# Single-residue edits to a nanobody designed against a Bifidobacterium helix-turn-helix protein

The target was a DNA-binding helix-turn-helix protein from Bifidobacterium.

Target sequence: MMMIQNLRKLMRANHVKQRELASVLGVSEQAVSDKFHGRTNFTLRDLSRIADYFDVSLDYLTGRSDYAKPLEVA

Starting nanobody, numbered sequentially along the chain: QLQLQESGPGLVKPSETLSLTCTVSGGSISTRGLAWGWIRQPPGKGLEWIGDIQDSGITLYNPSLENRVTISVDTSKNQFSLKLSSVTAADTAVYYCARYDLSKDFDIDSAVRGQGTLVTVSS

Modelled complex:
């Protein structure tokens, strides 16, 4: 859920078309559409390629807190 | 015939809030699967996505603007609005209201846009 919204934000902010995302993932445009509508899943390989393409962390892409630091050991 | 019409002041002073309204006719802002938002084009530059609000109420904002932007909907008037705070000369642009179909392409060029309205930020 949150991952799809973050991906939409990244595509709009960076002027990335669905055809370009299909090329990034090595799949057809229909396959990208199927992933966005939940008919098929994004694989870990898909997410890695998306994160690399947009230069963001997997935590950001998947909607986990981006800048939360691990607890420091006292 | 879906129509989007921008309205609001054409001149805004630096540090103030830019406020625009989009009136939707020939369709309902509450239609499922759509998102409503704003795009701008600074003079001599390309289009810049500002943000949109989905039928679910989820808002997405361009990370470069998100600290200064608010998009809201008034379903009773079939309108949605933009507020961009703390403006500078860099915010001078033609502002377009926009509609996205969430079932289709996600890119900025897929939006149905209004005619646009020039907003100048100047003393």
């Amino acid at each position: 859920m949150m991952m799809i919204q973050n991906l939409r934000k990244l595509m709009r902010a960076n002027h990335v078309k669905q055809r370009e995302l299909a090329s990034v993932l090595g799949v057809s445009e229909q396959a990208v559409s199927d992933k966005f509508h939940g008919r098929t899943n994004f694989t870990l390989r898909d997410l890695s390629r998306i994160a690399d393409y947009f230069d963001v962390s997997l935590d950001y892409l998947t909607g986990r807190s981006d800048y939360a630091k691990p607890l420091e050991v006292a | 015939q879906l129509q989007l019409q921008e309205s609001g002041p054409g001149l805004v002073k630096p540090s103030e809030t830019l406020s625009l309204t989009c009136t939707v006719s020939g369709g309902s802002i509450s239609t499922r699967g759509l998102a409503w938002g704003w795009i701008r084009q600074p003079p001599g530059k390309g289009l810049e996505w500002i943000g949109d609000i989905q039928d679910s109420g989820i808002t997405l904002y361009n990370p470069s603007l998100e600290n200064r932007v608010t998009i809201s909907v008034d379903t009773s008037k079939n309108q949605f609005s933009l507020k961009l705070s703390s403006v500078t000369a860099a915010d001078t642009a033609v502002y377009y209201c926009a509609r996205y179909d969430l079932s289709k392409d996600f890119d900025i060029d897929s939006a149905v846009r209004g005619q646009g309205t020039l907003v100048t930020v100047s003393s």

All structures and binding outcomes described here were computational estimates, and none was measured.

## The CDR3 loop

The first variant changed the binder's lysine 104 to glutamine, at a CDR3 position that only grazed target Gln18. Where this edit was made, the binder's predicted affinity was preserved. Gln104 made the same marginal contact, which suggested that the positive charge at this peripheral site contributed little. The starting design remained the current lead.

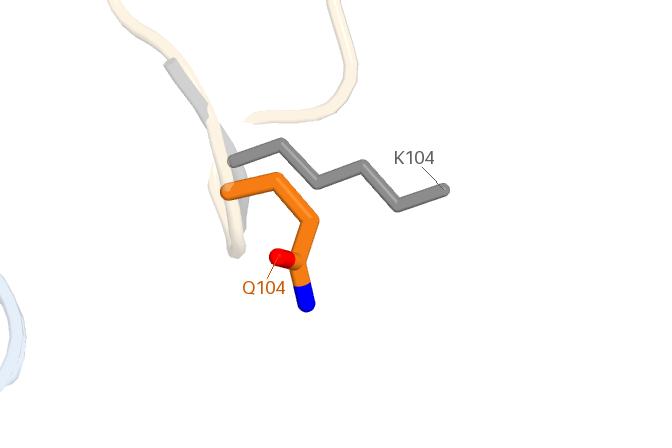
Lysine 104 to glutamine, with the old side chain in gray and the new one in orange; target residues, blue in the close-ups, are here too distant to be drawn. Only one of the repeated predictions is pictured each time, with dashes for its possible hydrogen bonds; a bond that most other predictions lack is treated as absent in the text.

Aspartate 107, a CDR3 residue that rested against target Lys17, was changed to glycine. Once this edit was introduced, the modelled interaction with the target weakened. No reliable bound structure emerged, and the edit was not kept. Glycine removes a negative charge beside the lysine and makes the backbone more flexible, and either effect could have been responsible.

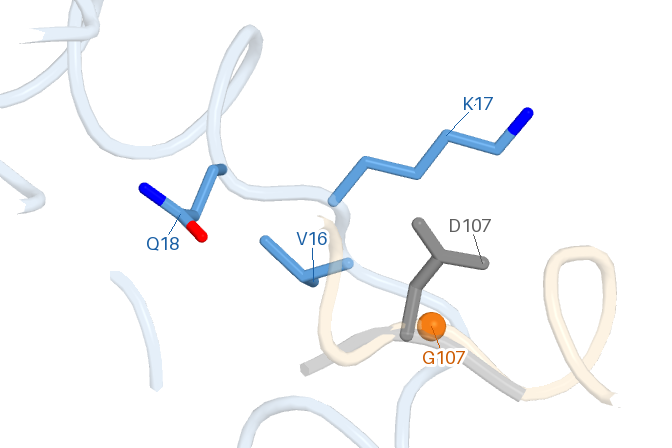
Aspartate 107 to glycine, with target Val16, Lys17 and Gln18.

The next edit was tyrosine 100 to tryptophan, replacing a CDR3 ring that lay against target Arg12. With tryptophan present, the binder's hold was predicted to stay about the same. The variant could not be placed confidently, so whether the larger ring still met Arg12 was unknown. The current lead kept its tyrosine.

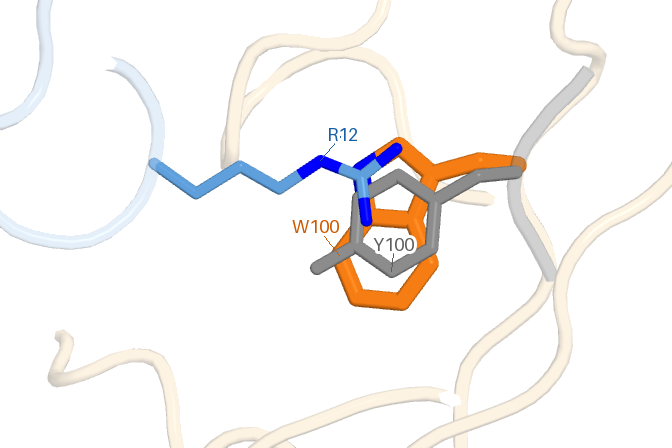
Tyrosine 100 to tryptophan, with target Arg12.

Phenylalanine 106 was changed to glutamate. This CDR3 residue had contacted target Arg8, Met11 and Phe36 and made a backbone hydrogen bond to target Arg12. Where the edit was made, predicted affinity climbed, and the variant became the current lead.

Glu106 itself only brushed Arg12, but contacts shifted across the interface. Binder Leu60 now met target Arg8, binder Asn62 met target Ala13, and binder Asp105 gained a hydrogen bond to target Gln18. The hydrogen bonds from binder Leu47 and Gln54 to target His15 and Gln5, respectively, were lost, as was the packing of binder Asp107 against target Lys17. An acidic residue suits a surface rich in arginine and lysine, but Glu106 formed no salt bridge in this model. The gain may instead have come from overall charge complementarity, or from the binder settling differently without the bulky ring.

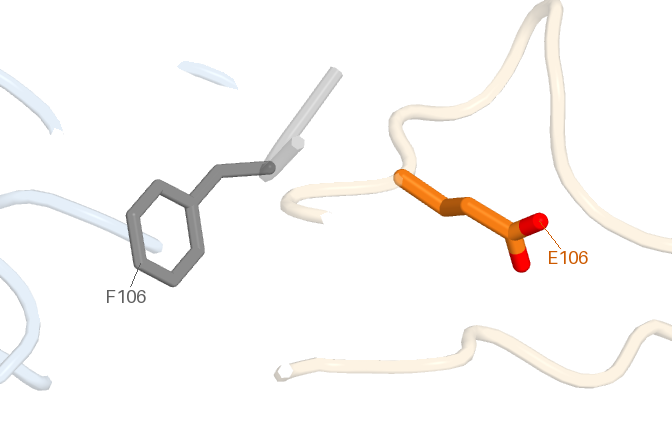
Phenylalanine 106 to glutamate, with the earlier binder laid onto the new pose and no target residue near enough to be drawn.

With Glu106 carried forward, aspartate 109 in CDR3 was changed to glutamate. The aspartate had lain against target His15, hydrogen-bonded to it and formed a salt bridge with target Lys17. Once glutamate was introduced, the computed interaction weakened sharply, and the edit was set aside. The bound arrangement was uncertain. Because the charge was unchanged, the likely cause was the extra methylene group, which could have displaced the carboxylate from its partners.

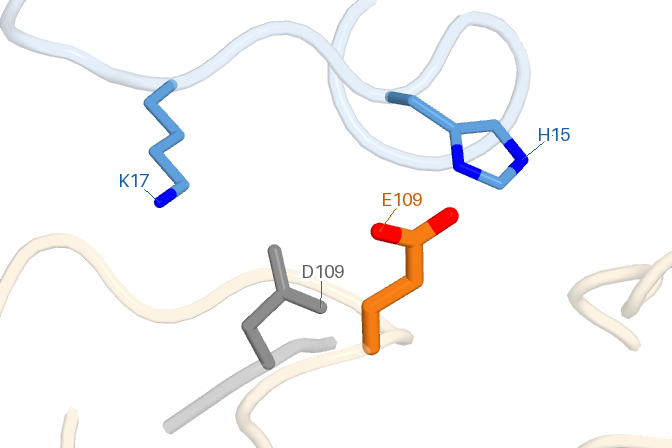
Aspartate 109 to glutamate, with target His15 and Lys17.

Another CDR3 variant changed aspartate 105 to glutamate. Asp105 had made hydrogen bonds to target Gln18, Ser33 and His37 while resting against Gln18. With this edit present, the binder's hold was predicted to loosen, and the current lead was retained. No dependable pose was obtained. Hydrogen bonds are sensitive to distance and angle, so a longer side chain probably could not satisfy the same partners together.

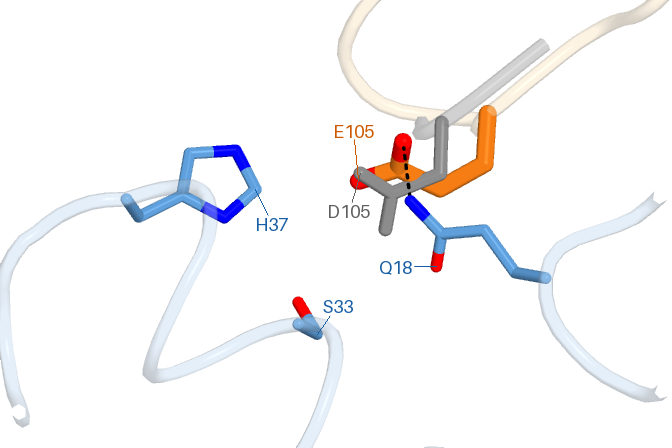
Aspartate 105 to glutamate, with target Gln18, Ser33 and His37.

Leucine 102 was changed to serine. In the current lead, this CDR3 leucine made only glancing contact with target Arg8, Arg12 and His37. Where serine replaced it, predicted affinity fell steeply, and the edit was dropped. The variant had no well-defined placement, and the light contacts of the leucine did not account for so large an effect. Serine may have been too short to fill the space beside the arginines or to support the shape of the loop.

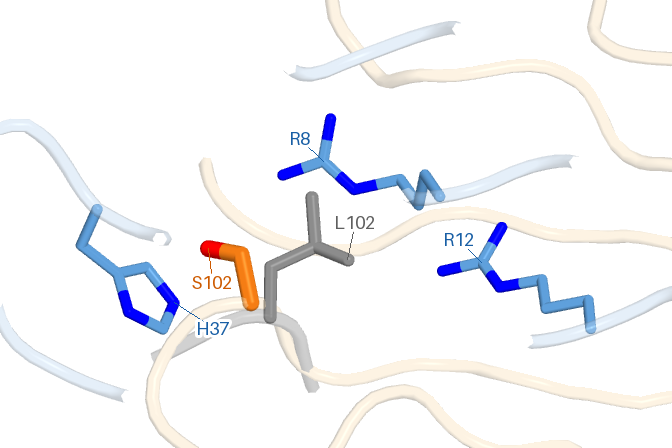
Leucine 102 to serine, with target Arg8, Arg12 and His37.

## CDR2 and the CDR3 residues facing target His15 and Lys17

In CDR2, serine 56, which lay just within reach of target Gln5, was changed to aspartate. Once this edit was introduced, the modelled interaction became much weaker, and the current lead stood. No trustworthy pose was available to explain the loss. A carboxylate here may have lacked a partner or disturbed the CDR2 turn. Added negative charge was evidently not favored everywhere, even against a basic surface.

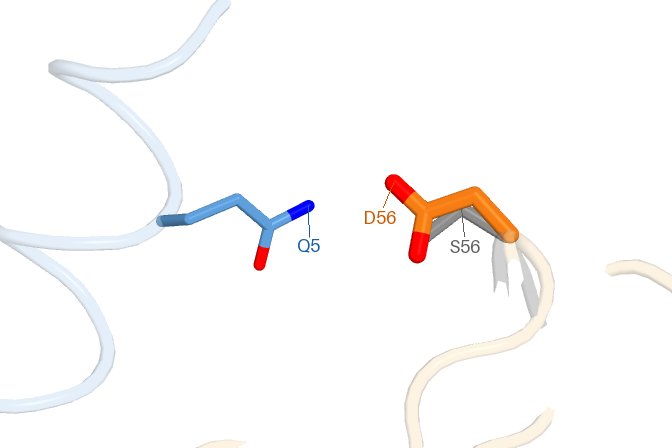
Serine 56 to aspartate, with the variant laid onto the earlier design's pose and target Gln5 drawn.

Isoleucine 108 in CDR3, which nestled against target Arg12 and His15, was changed to glutamine. With glutamine present, the binder's hold was expected to loosen, and the edit was not adopted. The new contacts could not be assigned. A branched hydrocarbon can cover a histidine ring and the aliphatic stem of an arginine, and a flexible, polar glutamine plausibly did this less well.

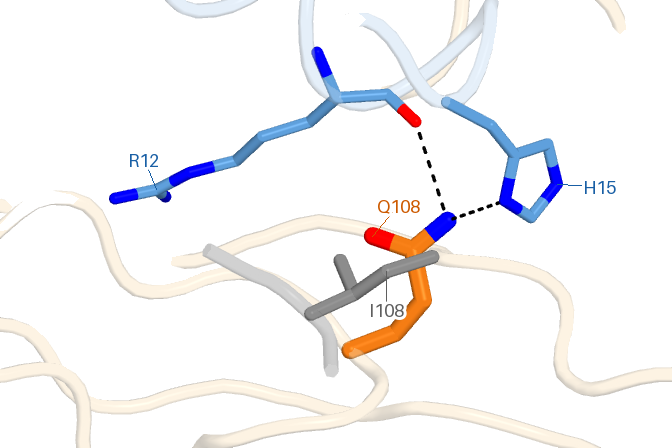
Isoleucine 108 to glutamine, with target Arg12 and His15.

The next variant changed aspartate 109 to tyrosine, replacing the binder's link to both target His15 and Lys17. Where this edit was made, computed affinity dropped far below that of the current lead, which was kept. The complex was not confidently modelled. Tyrosine cannot form the salt bridge, and its ring was probably too large for a site where glutamate had already fared poorly.

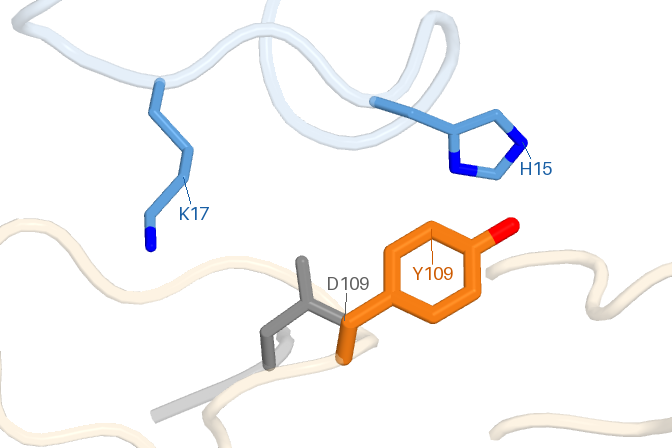
Aspartate 109 to tyrosine, with target His15 and Lys17.

Tyrosine 61 in CDR2, which scarcely reached target Lys9, was changed to glutamine. Once the edit was introduced, the predicted interaction weakened greatly, and the variant was discarded. It gave no reliable pose, and the faint original contact did not explain the result. The ring may have served mainly within the nanobody, steadying the segment that presented binder Leu60, Asn62 and Pro63 to the target.

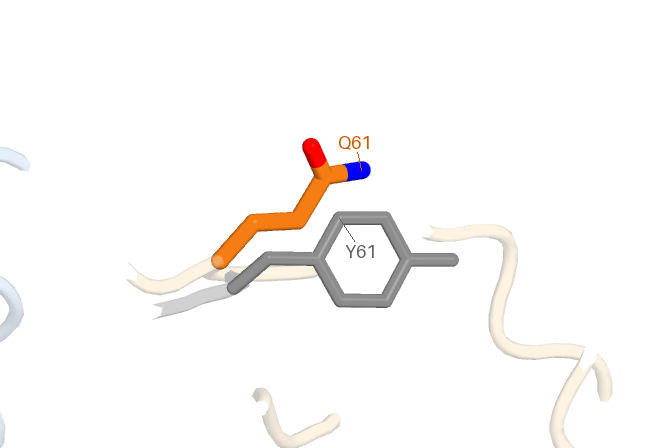
Tyrosine 61 to glutamine, with no target residue close enough to be shown.

Aspartate 107 was changed to isoleucine. In the current lead, this CDR3 aspartate formed a salt bridge with target Lys17. With isoleucine present, the binder's hold was predicted to loosen markedly, so aspartate stayed. The bound geometry was unresolved. Both isoleucine and glycine removed the carboxylate and lowered predicted binding despite their very different sizes, which pointed to a role for the acid beside Lys17.

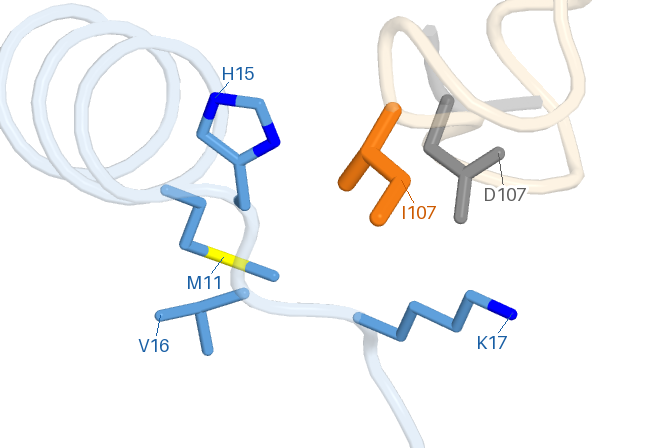
Aspartate 107 to isoleucine, with target Met11, His15, Val16 and Lys17.

Leucine 60 in CDR2, which lay against target Gln5 and Arg8, was changed to isoleucine. Where this edit was made, predicted affinity rose, and the variant, carrying Ile60 and Glu106, became the current lead. Ile60 kept both contacts and also reached target Lys9. Leucine and isoleucine are isomers of similar hydrophobicity, so the gain probably came from shape: branching closer to the backbone appeared to fit this turn of the target helix better.

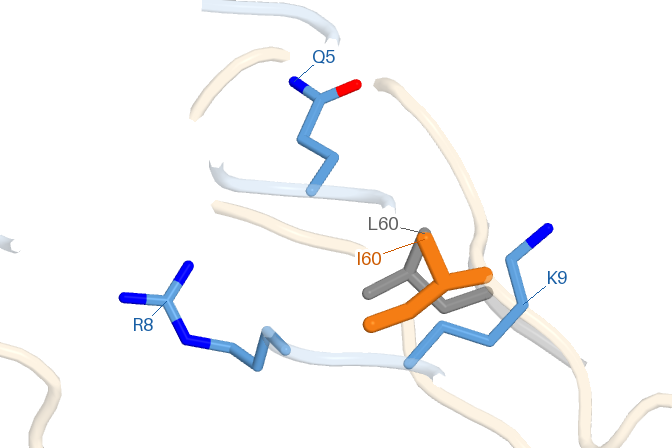
Leucine 60 to isoleucine, with target Gln5, Arg8 and Lys9.

On this background, aspartate 109, still salt-bridged to target Lys17, was changed to tryptophan. Once tryptophan was introduced, the computed interaction weakened severely, and the edit was rejected. No credible pose was found. A longer acid and two aromatic residues had now each caused a large predicted loss, suggesting that this CDR3 position called for a carboxylate on a short side chain.

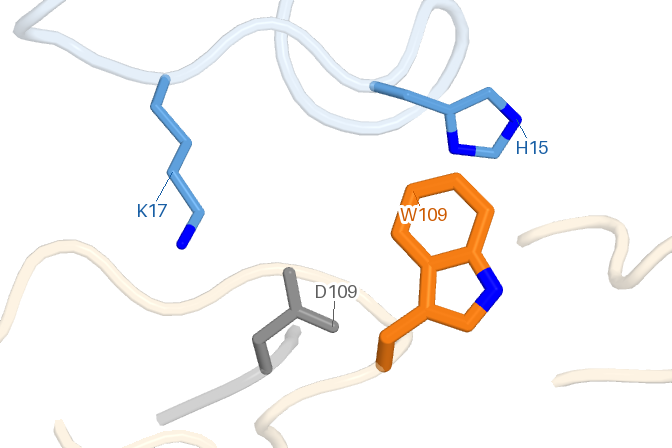
Aspartate 109 to tryptophan, with target His15 and Lys17.

## Contacts around target Gln5, Arg8, Arg12 and Lys17

Leucine 102 in CDR3, which in the current lead rested on target Arg8, was changed to glutamine. With this edit present, the binder's hold was predicted to remain essentially as it was. Gln102 still lay against Arg8, hydrogen-bonded to target Arg8 and Arg12, and made a backbone hydrogen bond to target His37. These bonds may only have repaid the cost of removing water from the polar groups. Together with the serine variant, this suggested that side-chain length mattered more here than hydrophobicity. The current lead kept Leu102.

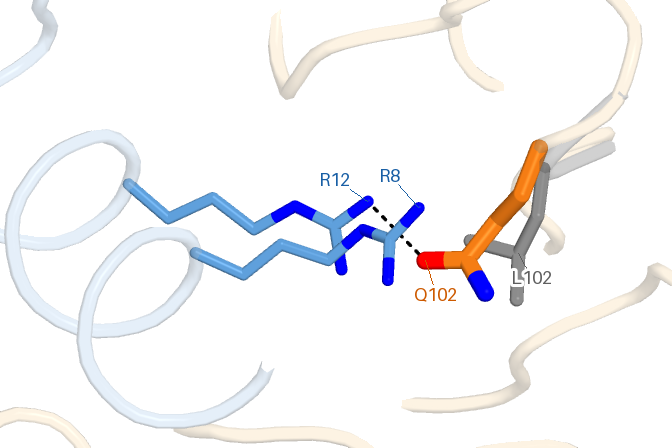
Leucine 102 to glutamine, with target Arg8 and Arg12.

Glutamine 54 in CDR2, then hydrogen-bonded to target Arg8, was changed to glutamate. Where this edit was made, modelled affinity fell sharply, and glutamine was retained. The variant could not be positioned reliably, and the earlier contact did not explain the loss, since an acid might have been expected to pair with the arginine. Possibly the site needed the hydrogen-bond donor of the amide, or a second carboxylate near binder Asp52 was unfavorable.

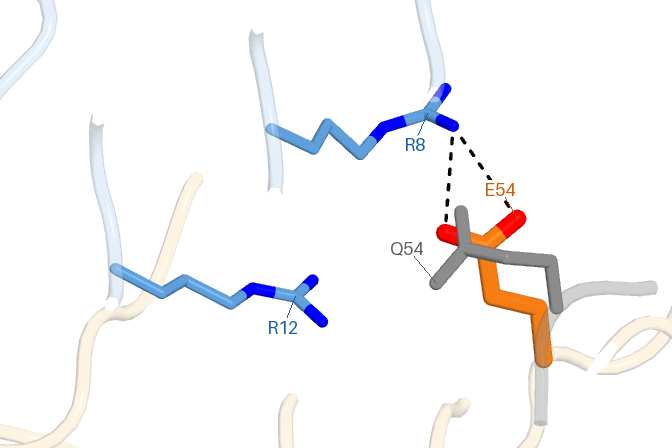
Glutamine 54 to glutamate, with target Arg8 and Arg12.

Aspartate 107, a CDR3 salt-bridge partner of target Lys17, was changed to glutamate. Once this edit was introduced, the predicted interaction became far weaker, and the current lead was unchanged.

Glu107 still touched Lys17 but no longer formed the salt bridge. Elsewhere, binder Glu106 gained packing and a salt bridge with target Arg8, and binder Gln54 gained a hydrogen bond to target Gln5. However, binder Asn62 and Pro63 lost their packing against target Ala13 and Lys9, respectively, and binder Asp105 lost its hydrogen bond to target Gln18. The longer side chain seemed to have shifted the binder at a cost that the new contacts did not offset.

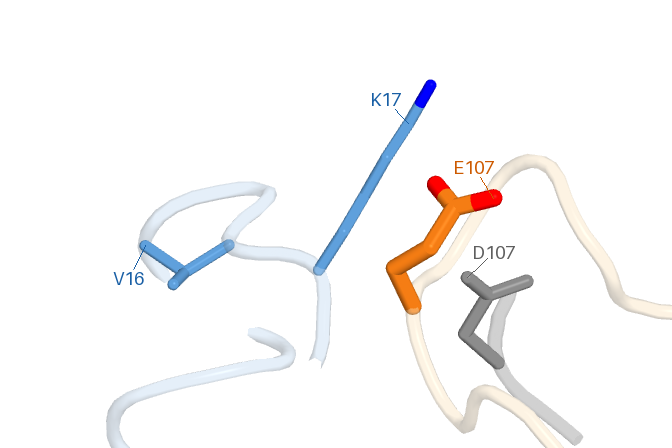
Aspartate 107 to glutamate, with target Val16 and Lys17.

Tyrosine 100 in CDR3, still lying against target Arg12, was changed to phenylalanine. With this edit present, the binder's hold was predicted to tighten, and Phe100 joined Ile60 and Glu106 in the current lead. The ring stayed on Arg12, while the hydrogen bond from binder Gln54 moved from target Arg8 to target Gln5. The contacts gave no clear cause for the gain. Since tryptophan had been roughly neutral, an aromatic face seemed sufficient, and removing the hydroxyl may have avoided burying a poorly partnered polar group.

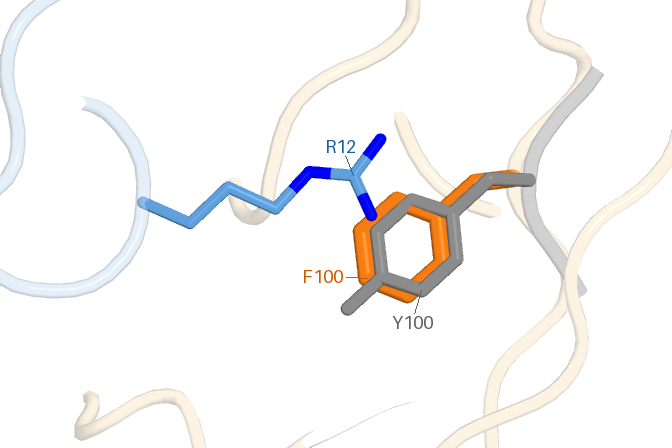
Tyrosine 100 to phenylalanine, with target Arg12.

Glutamine 54 in CDR2, now hydrogen-bonded to target Gln5, was changed to threonine. Where this edit was made, predicted affinity declined, and the edit was not carried forward. Thr54 only skimmed Gln5 and made no hydrogen bond to it, probably because it was too short. Read alongside the glutamate variant, this suggested that both the reach of glutamine and its neutral amide mattered.

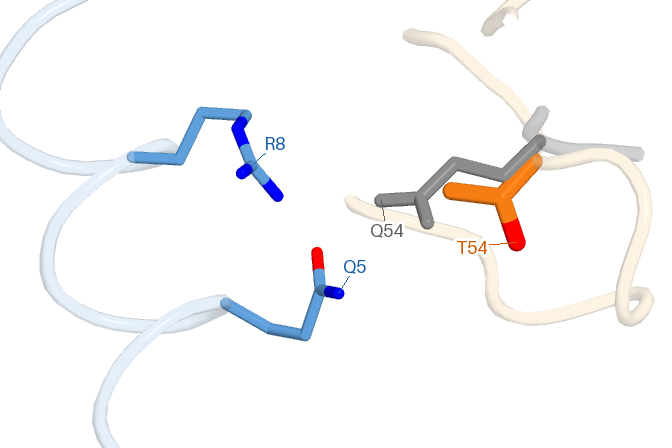
Glutamine 54 to threonine, with target Gln5 and Arg8.

## The interface as a whole

The best design overall carried three edits: leucine 60 to isoleucine, tyrosine 100 to phenylalanine and phenylalanine 106 to glutamate. It was predicted to bind far better than the starting nanobody, and its interface was modelled with confidence.

Final sequence: QLQLQESGPGLVKPSETLSLTCTVSGGSISTRGLAWGWIRQPPGKGLEWIGDIQDSGITIYNPSLENRVTISVDTSKNQFSLKLSSVTAADTAVYYCARFDLSKDEDIDSAVRGQGTLVTVSS

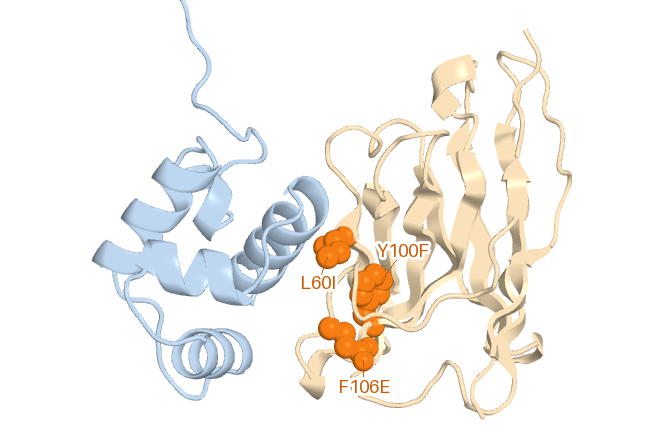
The whole final complex, with the target in pale blue, the binder in pale orange and the side chains that differ from the start as orange spheres.

The predictions favored a binder that met the polar, basic surface of this target with short, precisely placed acids in CDR3. Binder Asp107 and Asp109 formed salt bridges with target Lys17, and binder Asp105 hydrogen-bonded to target Gln18, Ser33 and His37. Among these acids, hydrophobic Ile108 was preferred to glutamine against target His15. Glutamate was favored over phenylalanine at binder position 106, although its contact in the final model was a backbone hydrogen bond to target Arg12.

Along the target helix from Gln5 to Ala13, the predictions favored mostly nonpolar packing: Ile60 against target Gln5, Arg8 and Lys9, Phe100 against target Arg12, and a residue with the reach of leucine or glutamine at position 102 against target Arg8. Binder Gln54 supplied a long, neutral hydrogen-bonding group for target Gln5. Binder Trp49, Ile58, Asn62 and Pro63 also lined this helix, and Asp52 formed a salt bridge with target Arg12, but these positions were never varied.

The predictions disfavored lengthening the aspartates at binder positions 105, 107 and 109, removing the charge at 107 or 109, and shortening the side chain at 54 or 102. They also weighed against adding acids at 54 or 56 simply because the target surface was basic, and against treating lightly contacting binder residues such as Ser56 and Tyr61 as free to change.